The target is D-sedoheptulose 7-phosphate isomerase from Actinomycetota, or possibly one domain of it, and the binder is a 73-residue helical minibinder.

Target sequence: MHPHLSRLASALSAVDASTPTISVWGRKLAAVLSGGGRLLVCGNGGSAAEAQHLTAELVGRYRDDRRPYAAIPLHGDTSSLTAIANDYGAEEVYARQVRAHGRPGDVLLCLSTSGSSPNVLAAAFAARQCGVTTWALTGPAPNPLAGICDDALPVPARDTCTVQEVHLAVIHMLCESVEEVLR

Starting binder: MDYPRNWREILELADRDSEEAYRRAREYPNAPPRVRRLIIRLLSAVGEGDRERAERLARELEEALEEARRASQ

The site on the target includes helical residues such as Glu91, Pro118, Phe125, Arg128, Gln129 and Pro144, together with the loop residues Ser116, Pro142 and Asn143. The binder faces it mainly with helices 2 and 3. Every structure and binding outcome here comes from prediction, not experiment. Each variant is compared with the baseline, meaning the best design so far, and mutations always belong to the binder.

Problem. Can I40R with S44N, both in helix 3, be regarded as beneficial for engaging the target?

Solution. No, the pair is predicted to be highly detrimental. In the baseline, Ile40 rests against the target's Pro118, Ala122 and Phe125, while Ser44 hydrogen-bonds to the backbone of target Ser116. The variant cannot be placed reliably. A charge on that nonpolar patch could be costly, as could a bulkier residue at 44, but the effects are not separated.

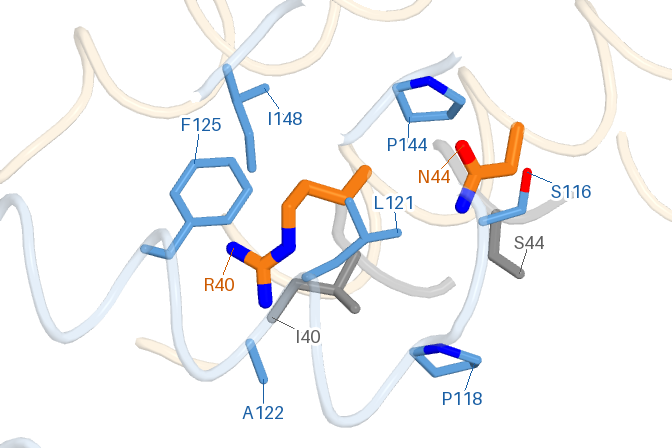
I40R and S44N, laid onto the earlier pose near Ser116, Pro118 and Phe125, with old side chains gray, new ones orange and target residues blue. The close-ups each come from a single predicted structure, whose polar contacts are dashed; only those that persist from model to model count as bonds in the text.

Problem. Suppose R36D and S44M were present in helix 3. Would the binder engage the target more poorly?

Solution. Yes, much more poorly, by prediction. Arg36 lies near the target's Arg99, so aspartate could in principle turn repulsion into attraction. Methionine, however, cannot make the side-chain hydrogen bond of Ser44. No dependable pose emerges, and either mutation could be responsible.

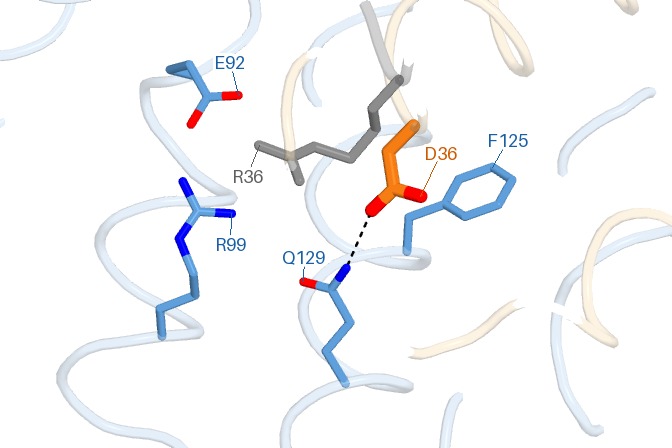
R36D with target residues Glu92, Arg99, Phe125 and Gln129.

Problem. Does the G47Y variant, in helix 3, represent an improvement in binding?

Solution. No, a large predicted regression. Gly47 only grazes the target's Ser116 and Pro144. Tyrosine lies against both, reaches Ser114 and Asn143, and hydrogen-bonds to the Ser114 backbone. These added contacts do not explain the loss, though the ring may crowd a place where glycine allows a close approach.

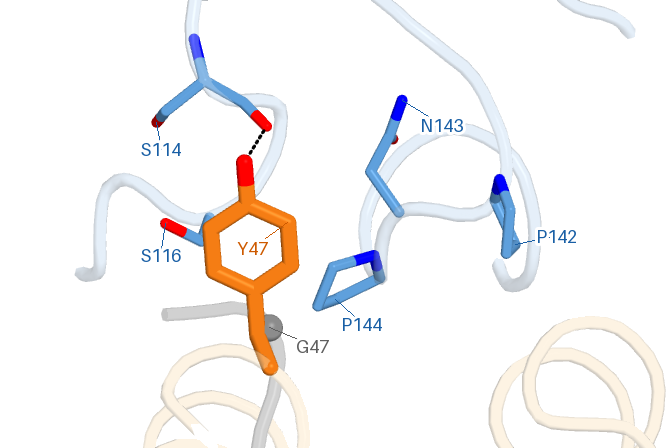
G47Y with target residues Ser114, Ser116, Asn143 and Pro144.

Problem. Can Y22Q, in helix 2, be considered beneficial?

Solution. No, it is computed to be strongly detrimental. Tyr22 spreads across the target's Pro142, Asn143, Pro144 and Gly147, whereas glutamine keeps only Gly147. The binder's Arg26 also loses target Ile148, though small contacts appear elsewhere. Aromatic rings sit well against proline, and a flexible amide is probably a poor substitute.

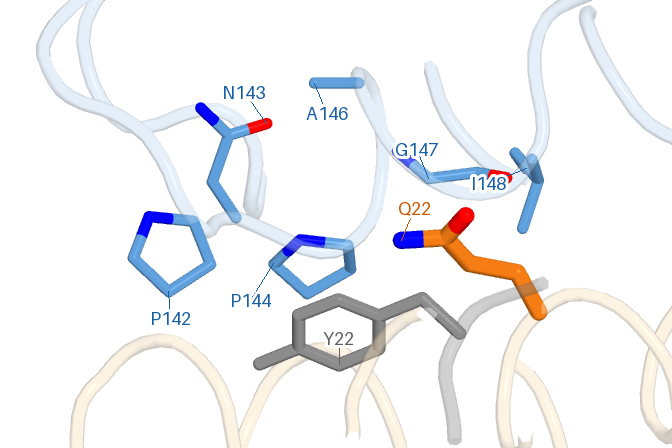
Y22Q with target residues Pro142, Asn143, Pro144 and Gly147.

Problem. Suppose helix 3 carried R41H. Would this make a poorer binder?

Solution. No, a better one is predicted. Arg41 forms a salt bridge with the target's Glu91; histidine gives it up and leans against target Pro118. The compact ring may suit the proline, and the binder's Arg37 pairs with Glu91 in this variant, so that charge still has a partner. R41H enters the baseline.

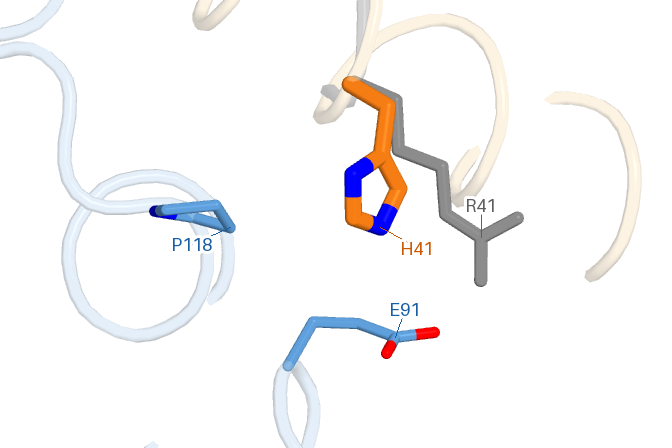
R41H with target residues Glu91 and Pro118.

Problem. Does combining R37H and L43A in helix 3 improve binding?

Solution. No, the prediction is a severe regression. Arg37 supplies the salt bridge to the target's Glu91, and Leu43 contacts target Phe125 and Pro144. Histidine is mostly uncharged, and alanine has little nonpolar reach. The variant has no trustworthy pose, and either loss, or both, could be the cause.

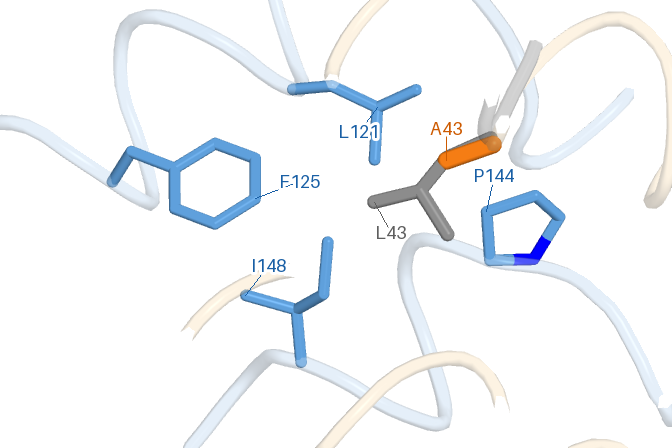
L43A with target residues Leu121, Phe125, Pro144 and Ile148.

Problem. Can Y22M be regarded as helpful for engaging the target?

Solution. No, it is predicted to be very harmful. Methionine retains tyrosine's contacts with the target's Pro144 and Gly147 but lets go of Pro142 and Asn143. Hydrophobicity alone seems insufficient here, perhaps because a narrow chain cannot cover the loop as a broad ring does.

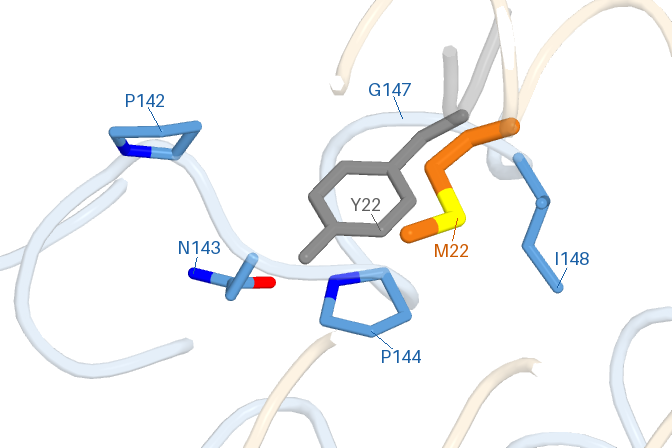
Y22M with target residues Pro142, Asn143, Pro144 and Gly147.

Problem. Suppose Y22S were joined by A31T, in the loop after helix 2. Would binding suffer?

Solution. Yes, heavily, in the prediction. Ser22 hydrogen-bonds to the backbone of target Pro144 and touches Gly147 and Ile148, but leaves Pro142 and Asn143. The binder's Glu19 picks up Asn143, while Thr31 loses alanine's faint contact with target Gln129. The new polar contacts apparently cannot replace the ring, although A31T may share the blame.

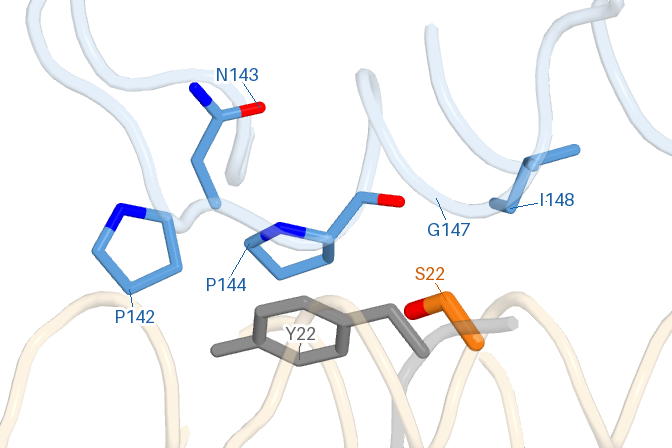
Y22S with target residues Pro142, Asn143, Pro144, Gly147 and Ile148.

Problem. Does the variant with S18P in helix 2 and I39L in helix 3 represent an improvement?

Solution. No, computed binding falls sharply. In the baseline, Ser18 meets the target's Pro142 and Ile39 meets Phe125; the variant's placement is uncertain. Proline lacks the backbone NH that a helix relies on, making it the likelier culprit, but I39L is not tested alone.

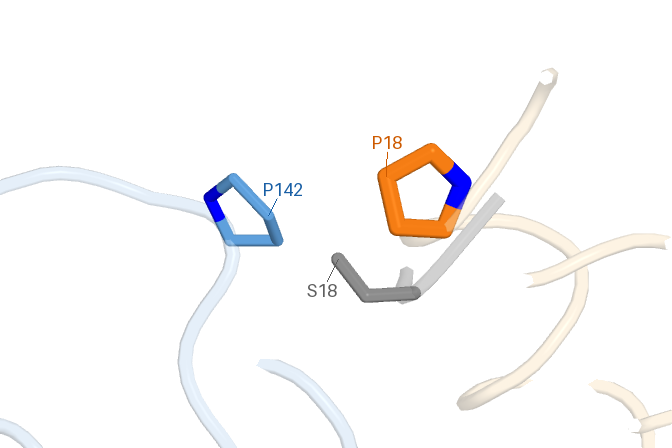
S18P with target residue Pro142.

Problem. Can A25S with P29E, both in helix 2, be counted as beneficial?

Solution. Yes, the pair is predicted to be beneficial. Glu29 preserves proline's backbone hydrogen bond to the target's Gln129, lies against Phe125 and forms a salt bridge with Arg128. That negative charge may be welcome because the binder's Arg26 also sits close to Arg128. Ser25 brushes Phe125, as alanine does, and now Ile148 too. The contacts point toward Glu29, but neither mutation is isolated. Both join R41H in the baseline.

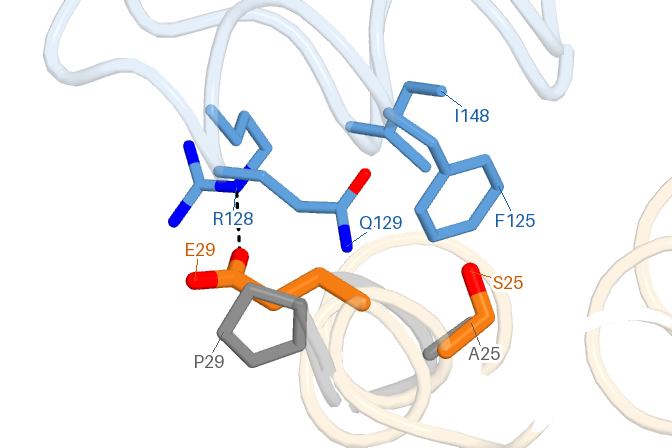
P29E and A25S with target residues Phe125, Arg128, Gln129 and Ile148.

Problem. Suppose H41R restored the original arginine. Would this be a poorer binder?

Solution. No, it is predicted to be about as good as before. Arg41 trades the target's Pro118 for a salt bridge with Glu91, while the binder's Arg37 loses its Glu91 contact. The arginines may simply substitute for each other. Histidine's earlier advantage is not evident alongside Ser25 and Glu29, but His41 stays in the baseline.

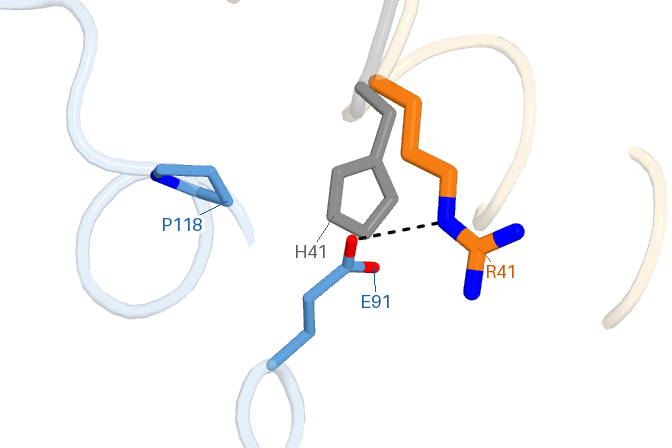
H41R with target residues Glu91 and Pro118.

Problem. Does S44N on its own improve binding?

Solution. No, it is a major predicted regression. Ser44 hydrogen-bonds to the backbone of target Ser116 and nestles against Pro118; asparagine only skims Ser116 and Pro144. The binder's Ile40 also slips from Pro118 and Ala122 toward Pro144. The spot seems to need a short hydrogen-bonding group, which may partly explain the earlier pairs that replace Ser44.

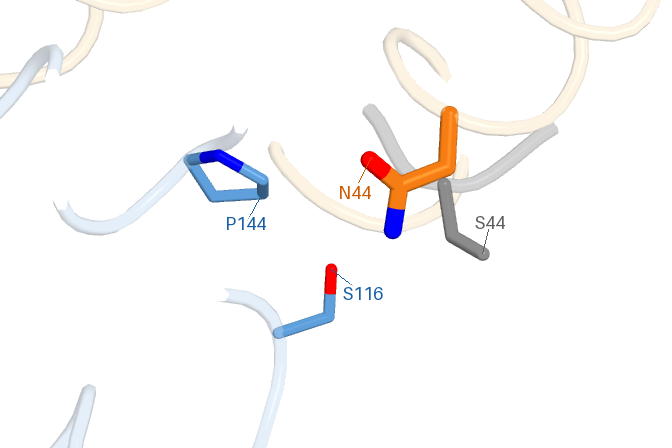
S44N with target residues Ser116 and Pro144, the old binder laid onto the new pose.

Problem. Can I40Y be regarded as beneficial?

Solution. No, the prediction finds it detrimental. Tyrosine keeps isoleucine's contacts with the target's Ala122 and Phe125, but loses Pro118 and extends to Glu91. The long ring probably fits this nonpolar patch less snugly than a compact, branched side chain.

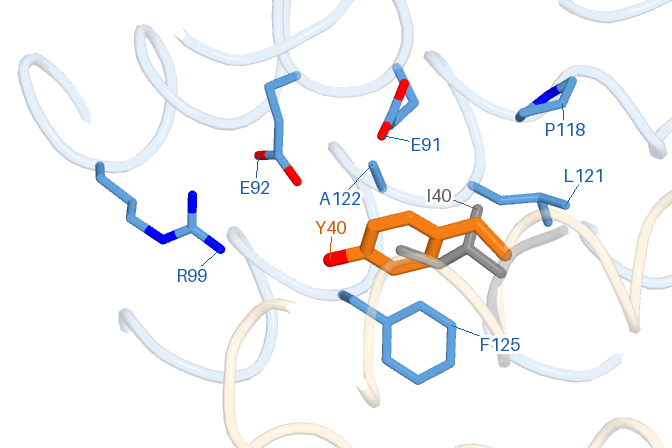
I40Y with target residues Glu91, Pro118, Ala122 and Phe125.

Problem. Suppose Y22F and R36K were present together. Would the binder be poorer?

Solution. Yes, far poorer, as modelled. The pose shifts, and Phe22 sits by the target's Arg128, away from the Pro142 to Gly147 stretch. The binder's Arg26 loses Arg128 and Ile148, while Lys36 remains near the like charge of target Arg99. Tyrosine's hydroxyl may help fix the pose, but no hydrogen bond from it is seen, and R36K could contribute.

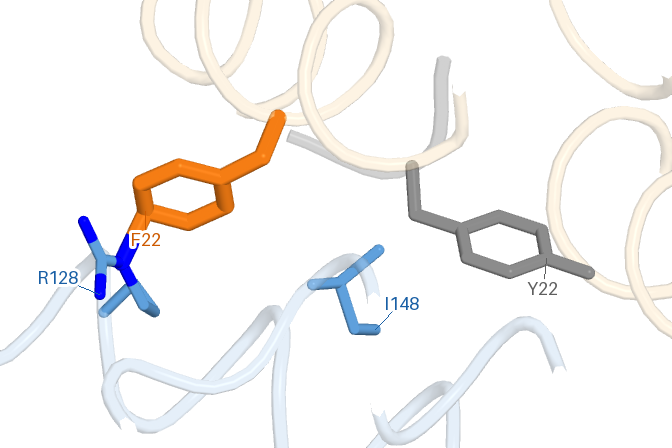
Y22F with target residues Arg128 and Ile148, the old binder laid onto the new pose.

Problem. Does the variant with E19D in helix 2 and I40L represent an improvement?

Solution. No, a predicted regression. The shorter Asp19 loses glutamate's marginal contact with the target's Pro142. Leu40 keeps isoleucine's partners and adds Glu91 and Leu121, but the binder shifts and its Tyr22 leaves Pro142, Asn143 and Pro144. That loss plausibly outweighs the gains, including new contacts from the binder's Leu11.

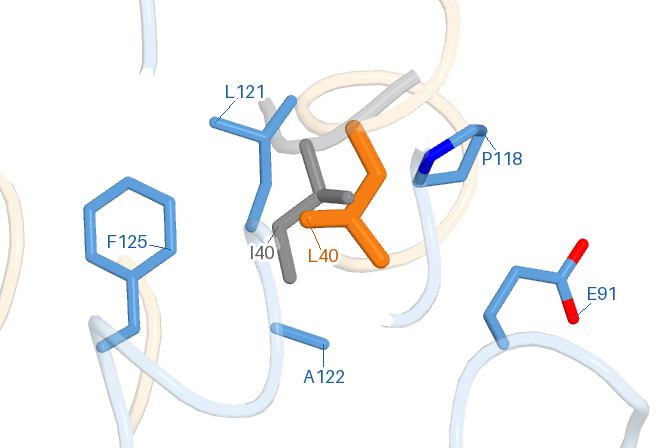
I40L with target residues Glu91, Pro118, Leu121, Ala122 and Phe125.

Problem. Can I40L alone be considered beneficial?

Solution. No, it is predicted to be detrimental even without E19D. Here leucine touches the target's Glu91, Leu121 and Ala122, losing Pro118 and Phe125. Leucine and isoleucine are isomers, so the position appears sensitive to shape. In both leucine variants, branching farther from the backbone may alter how the binder seats.

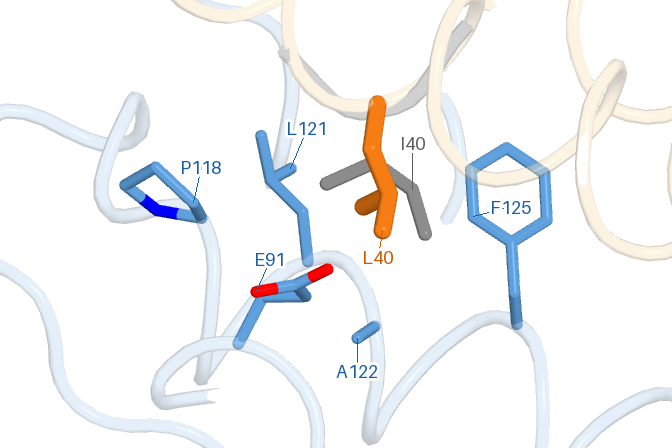
I40L with target residues Glu91, Pro118, Leu121, Ala122 and Phe125.

Problem. Suppose H41R were combined with R59E in helix 4. Would binding be poorer?

Solution. No, predicted binding is about the same. Arg41 again exchanges the target's Pro118 for Glu91, and the binder's Arg37 again loses that contact. Position 59 makes no lasting contact with the target as either residue, consistent with the charge reversal adding little. The baseline is unchanged.

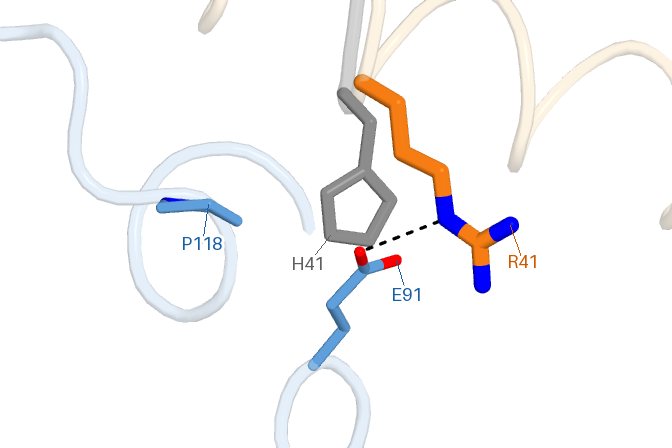
H41R with target residues Glu91 and Pro118.

The best design overall carries A25S, P29E and R41H. It is predicted to bind far better than the starting design, and its interface is modelled with confidence.

Final binder: MDYPRNWREILELADRDSEEAYRRSREYENAPPRVRRLIIHLLSAVGEGDRERAERLARELEEALEEARRASQ

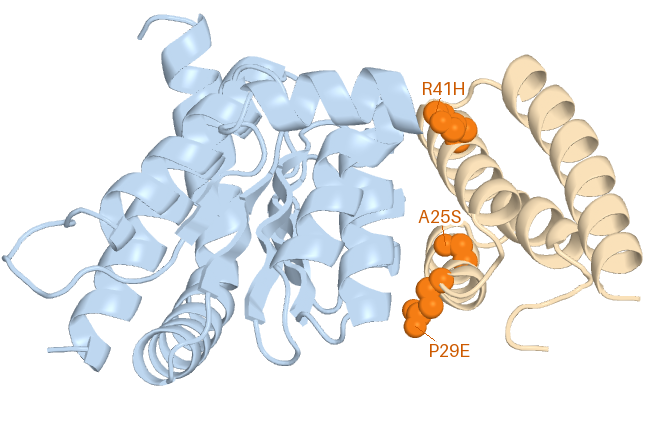
The whole final complex, with the target pale blue, the binder pale orange and side chains that differ from the start as orange spheres.

The predictions favor a binder that keeps tyrosine at 22 across the target's Pro142, Asn143, Pro144 and Gly147, isoleucine at 40 against Pro118, Ala122 and Phe125, and serine at 44 bonded to the Ser116 backbone. Nonpolar side chains at 39 and 43 complete the cover of target Phe125, though they are changed only in pairs of mutations.

Around this core, the predictions favor glutamate at 29 facing target Arg128, introduced together with serine at 25, and an arginine at 37 or 41 within reach of target Glu91. With Ser25 and Glu29 present, histidine and arginine serve about equally at 41.

They argue against replacing Tyr22, enlarging Ser44, putting a bulky ring at Gly47, reshaping Ile40 even to leucine, and probably placing proline at 18. Added contacts alone are a poor guide on this target, where predicted binding seems to depend more on keeping those central side chains seated.